Designing a minibinder against a HEPN domain-containing protein

Our target is a HEPN domain-containing protein from a Candidatus Lokiarchaeota archaeon, or possibly one domain of it. The site is mostly helical, with aromatic side chains set among charged ones.

Target sequence: MPSKEEITELAYRRYKSGESYEKSIWYLAYYTLKINKNIKNGGSIQPLETDNLILLLNDNINGSLLEPDEEEIRDLAENIYYEHPEKSKLHWFIAEKLLLLKEIEDILHSNQRV

Starting binder, 77 residues: SNEAVVRRAREIAKARGGKSSEELAREYGLNEEEEDLVFFALLAMQGRLSDAQFDALALRFLVIDREERAARRRRNQ

In silico complex, binder last:
Amino acid sequence: MPSKEEITELAYRRYKSGESYEKSIWYLAYYTLKINKNIKNGGSIQPLETDNLILLLNDNINGSLLEPDEEEIRDLAENIYYEHPEKSKLHWFIAEKLLLLKEIEDILHSNQRV
Amino acid sequence: SNEAVVRRAREIAKARGGKSSEELAREYGLNEEEEDLVFFALLAMQGRLSDAQFDALALRFLVIDREERAARRRRNQ
Repeated sequence: MPSKEEITELAYRRYKSGESYEKSIWYLAYYTLKINKNIKNGGSIQPLETDNLILLLNDNINGSLLEPDEEEIRDLAENIYYEHPEKSKLHWFIAEKLLLLKEIEDILHSNQRV
Repeated sequence: SNEAVVRRAREIAKARGGKSSEELAREYGLNEEEEDLVFFALLAMQGRLSDAQFDALALRFLVIDREERAARRRRNQ
């Protein structure tokens, strides 16, 4: 589980990058769906709830993560947009998702042949 | 003082819930350093950082940011 310090640092960097509000929403939707698609039960887990990621990874992953469909990303991004989240909230959640994805990729590479 | 600057950023973030640090910077005439502190203060207002975590982070940020600005000025002389 990423530390609050790591999340804050990454969120700050994205804030300084000048990413547009709409693009930030798209990335949040993308990273959320990518995580959910690669866990058991196809996204039934809440994104920030578990320290036991290796137990949740889909058994079918063979060295690369599954990608969400563009239509799925668009649908979730639209739902997020209707919530009108404040920009720092977007940056925080994106940072969390990115760090979780990094942990998943590290586990996958550690267990690539098993 | 650094503590007063940090306290002001927290007060600004609390006073105008729902606005971004960029919007608050325009409304309050904040410089870049103050705007960045408001960004961190918004995270604390959202409960993502505790008050203690925010205070420590914000004070450390001010020290580091001012050192980087001073170093940049020396290189440009």

The binder's third helix makes most of the initial contacts, facing target residues that include Y12, Y15, K16, S88 and W92. All structures and binding effects here are computed predictions, not laboratory measurements. Every swap is in the binder, and we compare each mutant with the working design, the best one so far.

1. We begin with G18R, in a loop where the glycine grazes target E86. Predicted affinity is essentially unchanged, so we keep the glycine. The arginine only brushes target E83, H84 and E86, probably too lightly to matter.

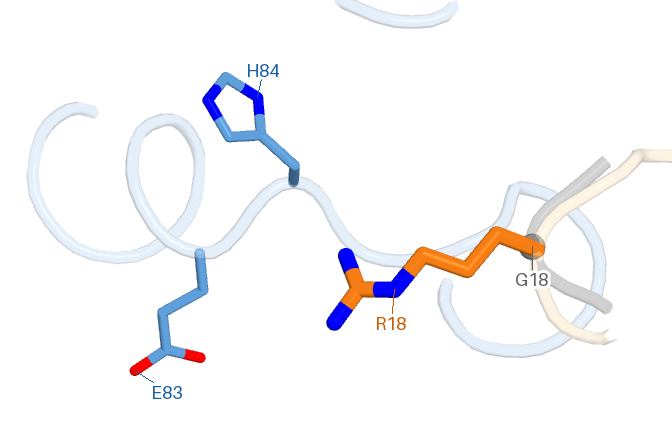
G18R beside target E83 and H84, with the old residue gray, the new one orange and the target's residues blue. These views use one predicted model apiece and draw its polar contacts as dashes; a bond that most other predictions lack is treated as absent in the text.

2. D36Y replaces a third-helix aspartate that hydrogen-bonds to target Y12 and forms a salt bridge with target K16. This is expected to reduce affinity sharply. No reliable bound arrangement emerges, perhaps because tyrosine removes the charge pairing while adding bulk.

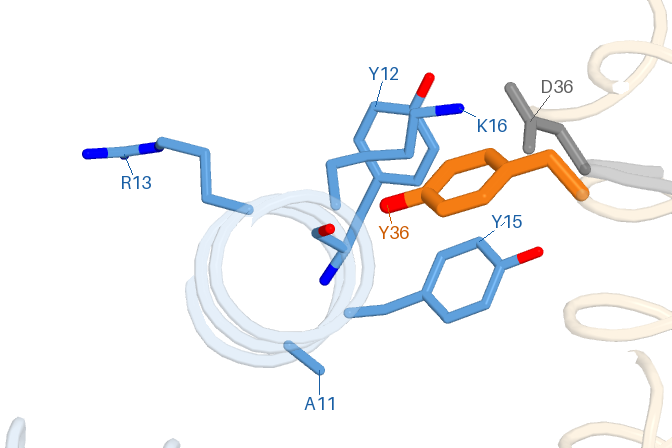
D36Y laid onto the earlier design's pose, with target Y12, Y15 and K16.

3. In M45Q+Q53E, the methionine has no lasting target contact, and the glutamine, on the fourth helix, just reaches target K4. Predicted affinity is higher, and both swaps enter the working design. Binder E53 forms a salt bridge with target K4, a plausible cause, though neither swap is tested alone.

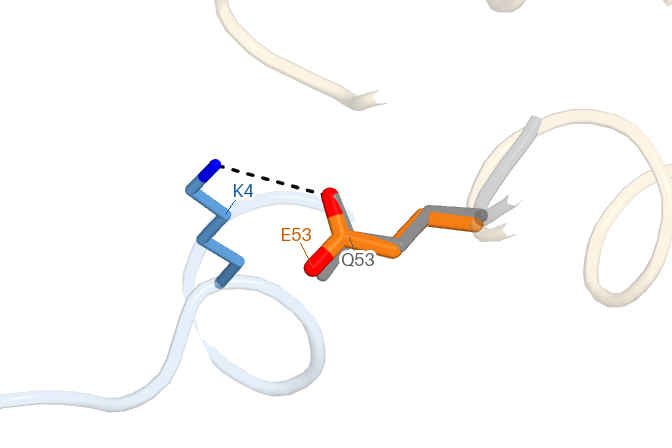
Q53E beside target K4.

4. Next comes V5L+R48G. The first-helix valine makes no steady target contact, while the loop arginine hydrogen-bonds through backbone to target K4 and lies against target K89, W92 and F93. The pair is expected to enhance affinity greatly, so we carry both forward. The binder shifts: its F39 gains target K87 and its L43 gains target A11, while some polar links to target Y15 and K16 go. Removing a positive charge beside target K89 may allow a better fit, though the new leucine, still without a target partner, could contribute.

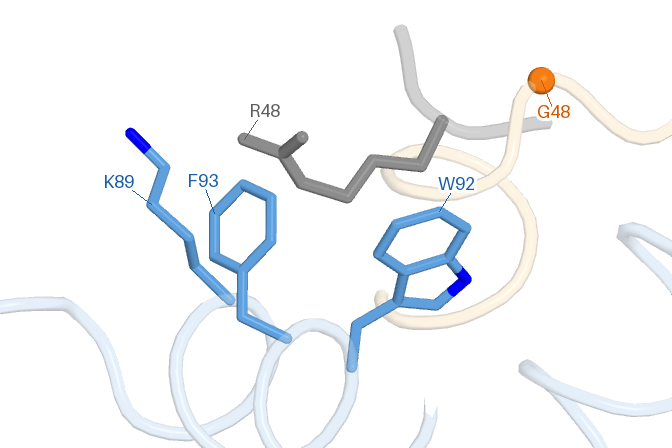
R48G with target K89, W92 and F93.

5. L57F enlarges a fourth-helix leucine resting on target E5. Predicted affinity is much lower. The ring still meets that glutamate, but binder F39 loses target H91 and binder L49 loses target T8, suggesting that the bulk disturbs packing elsewhere.

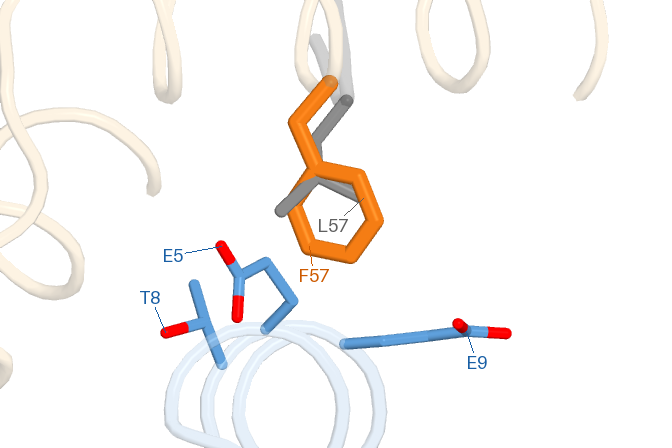
L57F with target E5, T8 and E9.

6. E22D+F39W alters a second-helix glutamate paired with target K87 and a third-helix ring nestled among target Y15, K87, S88 and H91. Together they are expected to hurt badly. Tryptophan keeps the same neighbors, while the shorter aspartate loses the salt bridge. Either lost reach or added bulk could be responsible.

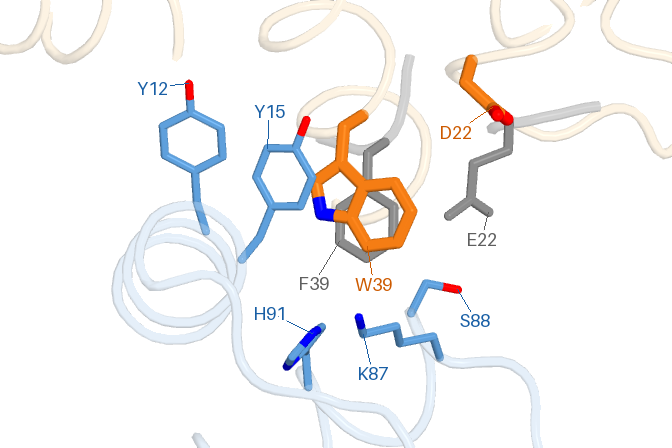
E22D+F39W with target Y15, K87, S88 and H91.

7. F61L changes a fourth-helix ring that lies against target E9, Y12 and R13. The swap is expected to help, and it joins the working design. Leucine retains only target Y12, while binder L57 picks up target E9 and binder R60 moves away from the positive target R13. Less repulsion may outweigh the contacts given up, including binder D65's salt bridge to target K16.

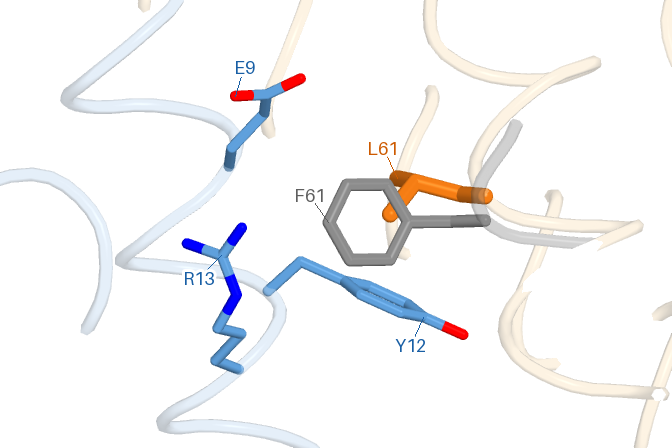
F61L with target E9, Y12 and R13.

8. Now consider L43Y, at a third-helix leucine touching target A11, Y12, S88 and W92. Predicted affinity is far lower. Tyrosine adds hydrogen bonds to target H91 and W92, but binder E22 and F39 both lose target K87. The larger side chain seems to make its contacts at its neighbors' expense.

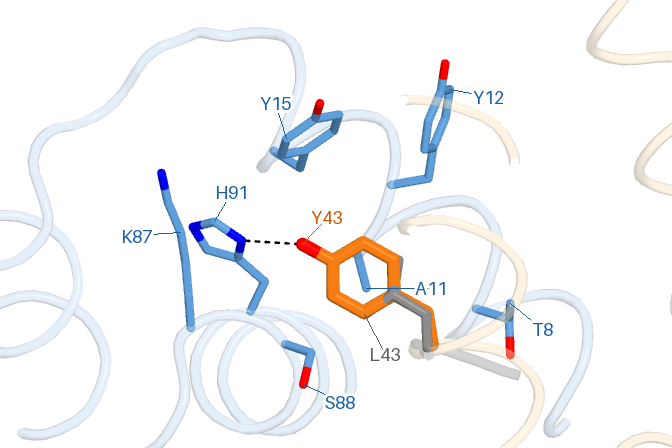
L43Y with target A11, Y12, Y15, S88 and H91.

9. A44L extends a third-helix alanine that skims target T8. It is expected to reduce affinity substantially. Leucine now presses against that threonine, and new polar links appear, but binder R16 loses its salt bridge to target E86. There may be room here only for a small residue.

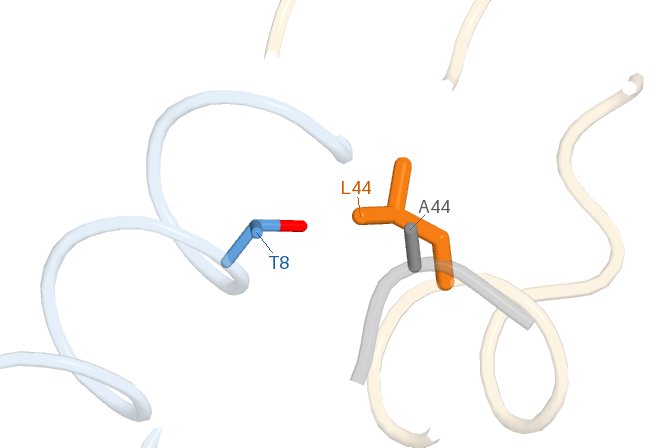
A44L beside target T8.

10. L49P puts proline in place of a loop leucine that leans on target K4. Predicted affinity is much lower, and the binder can no longer be placed with confidence. Proline restricts the backbone and may distort this loop.

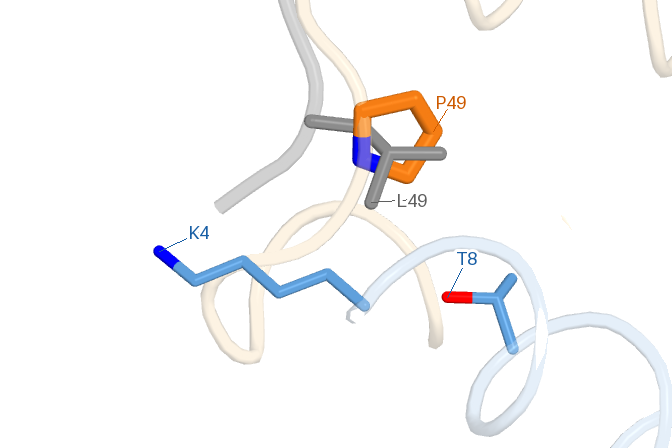
L49P with target K4 and T8.

11. F40W+L49S changes that same leucine along with a third-helix ring covering target T8 and Y12. This mutant is expected to hurt considerably. Tryptophan keeps both partners, but serine scarcely reaches target K4. Lost loop packing or an oversized ring could explain it.

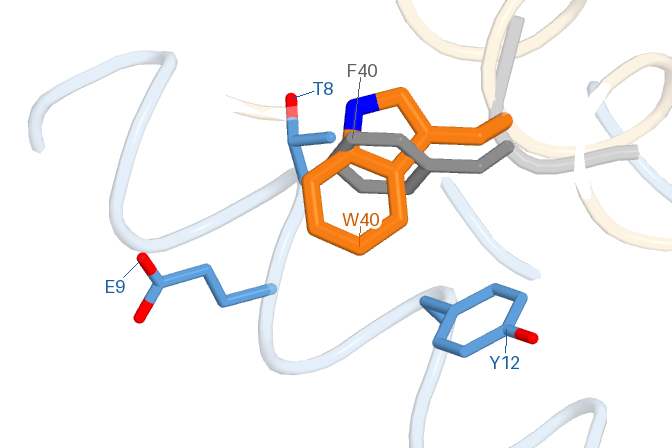
F40W with target T8, E9 and Y12.

12. F39D+E53H replaces the ring among target Y15, K87, S88 and H91, plus a glutamate that now sits near target E5. Predicted affinity is far lower. Aspartate hydrogen-bonds to target Y15 but gives up the ring's other partners. That loss probably outweighs any relief of repulsion with target E5, though the histidine's own effect is unknown.

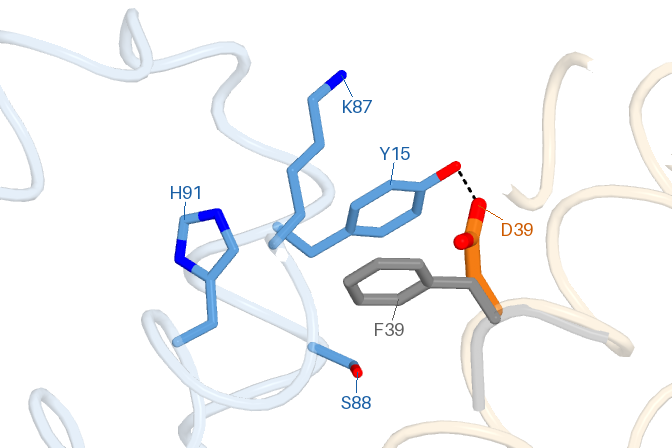
F39D with target Y15, K87, S88 and H91.

13. L49Y returns us to the leucine on target K4. It is expected to reduce affinity, though less severely than proline. Tyrosine hydrogen-bonds to target T8 and the backbone of target K4, while binder R16 loses target E86 and binder L57 loses target E5. Accommodating the ring may cost more than those bonds repay.

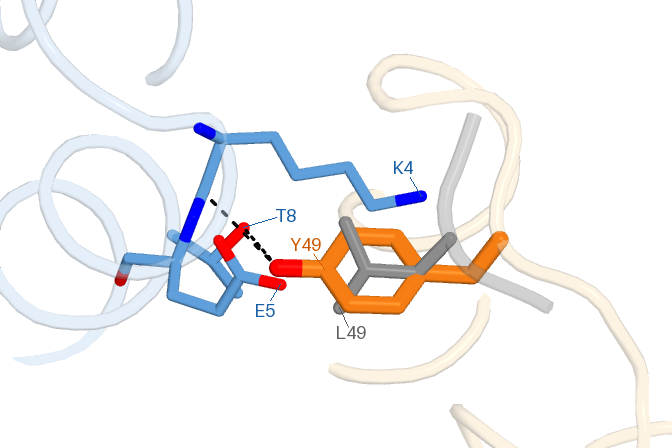
L49Y with target K4, E5 and T8.

14. In G47K+D65W, the third-helix glycine sits lightly against target K4, T8 and W92, and the fourth-helix aspartate hydrogen-bonds to target Y12. The combination is expected to hurt severely. With no dependable pose, we can only guess at crowding by lysine or loss of the aspartate's bond.

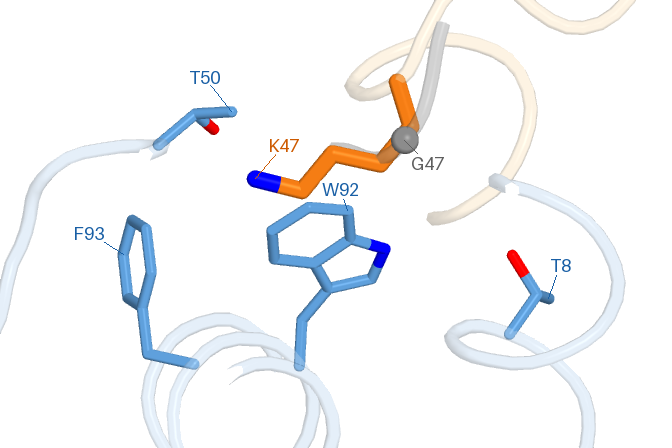
G47K with target T8, W92 and F93.

15. F40Y+L42Y places tyrosines on the third helix, where the phenylalanine covers target T8 and Y12 and the leucine grazes target S88. Predicted affinity is much lower. Binder Y40 keeps both partners, binder Y42 settles against target S88, and binder L57 loses target E9. These modest changes don't explain so large a drop.

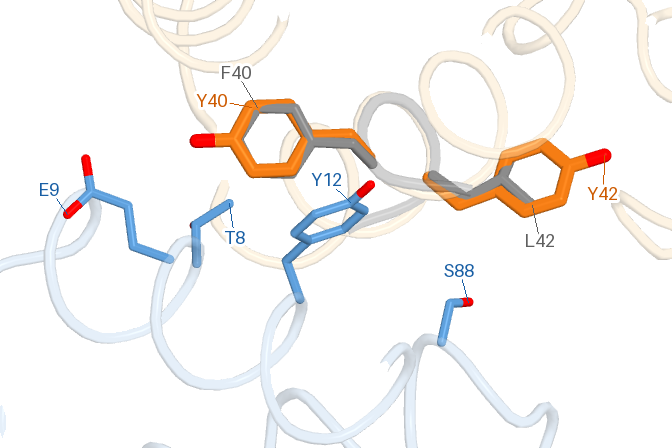
F40Y+L42Y with target T8, E9, Y12 and S88.

16. F39S+A44L changes the ring beside target Y15, K87, S88 and H91, and the alanine near target T8. The pair is expected to reduce affinity greatly. Serine holds only target Y15, and leucine again presses on target T8. Since A44L is unfavorable alone, we cannot tell serine's share.

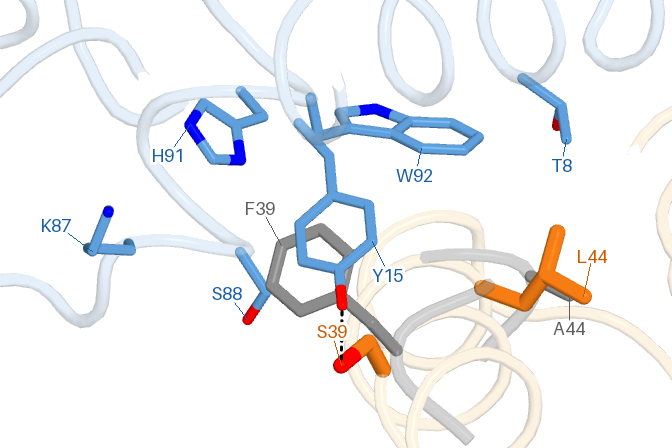
F39S+A44L with target T8, Y15, K87, S88 and H91.

17. D36L+A44R replaces that alanine and the aspartate, which now touches target Y12, hydrogen-bonds to target Y15 and pairs with target K16. Predicted affinity is far lower. Leucine stays against both tyrosines without the polar links, arginine finds no stable partner, and binder F40 loses target T8. Both swaps may contribute, as earlier mutants at these positions suggest.

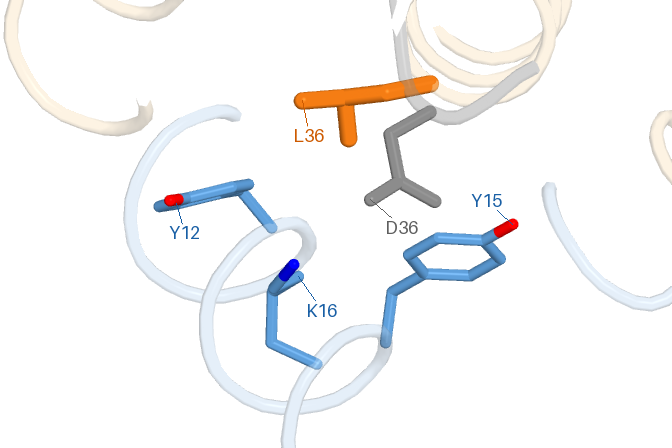
D36L with target Y12, Y15 and K16.

The best design overall is mutant 7, which carries V5L+M45Q+R48G+Q53E+F61L. Its predicted affinity is much higher than the starting binder's, and its interface is modelled with confidence.

Final sequence: SNEALVRRAREIAKARGGKSSEELAREYGLNEEEEDLVFFALLAQQGGLSDAEFDALALRLLVIDREERAARRRRNQ

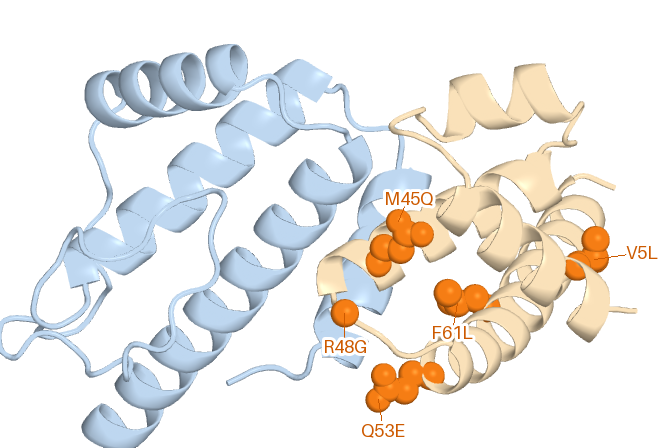
The whole final complex, target pale blue and binder pale orange, with side chains that differ from the start as orange spheres.

So what does this target want? The predictions favor a hydrophobic center on the binder's third helix: F39 against target Y15, K87, S88 and H91, F40 over target T8 and Y12, and L43 between target Y12 and W92. Around it they favor complementary charges, pairing binder D36 with target K16, binder E22 with target K87, binder R16 with target E86, and binder R60 with target E9. Leucine suits binder positions 49, 57 and 61, and binder D65 supplies a hydrogen bond to target Y12.

They also favor a small residue at binder position 44, and possibly at 47 and 48, where the evidence comes only from paired swaps. The likely things to avoid are a positive charge beside target K89, proline at binder position 49, loss of binder D36's charge or F39's ring, and extra bulk in the center, even when it brings new hydrogen bonds.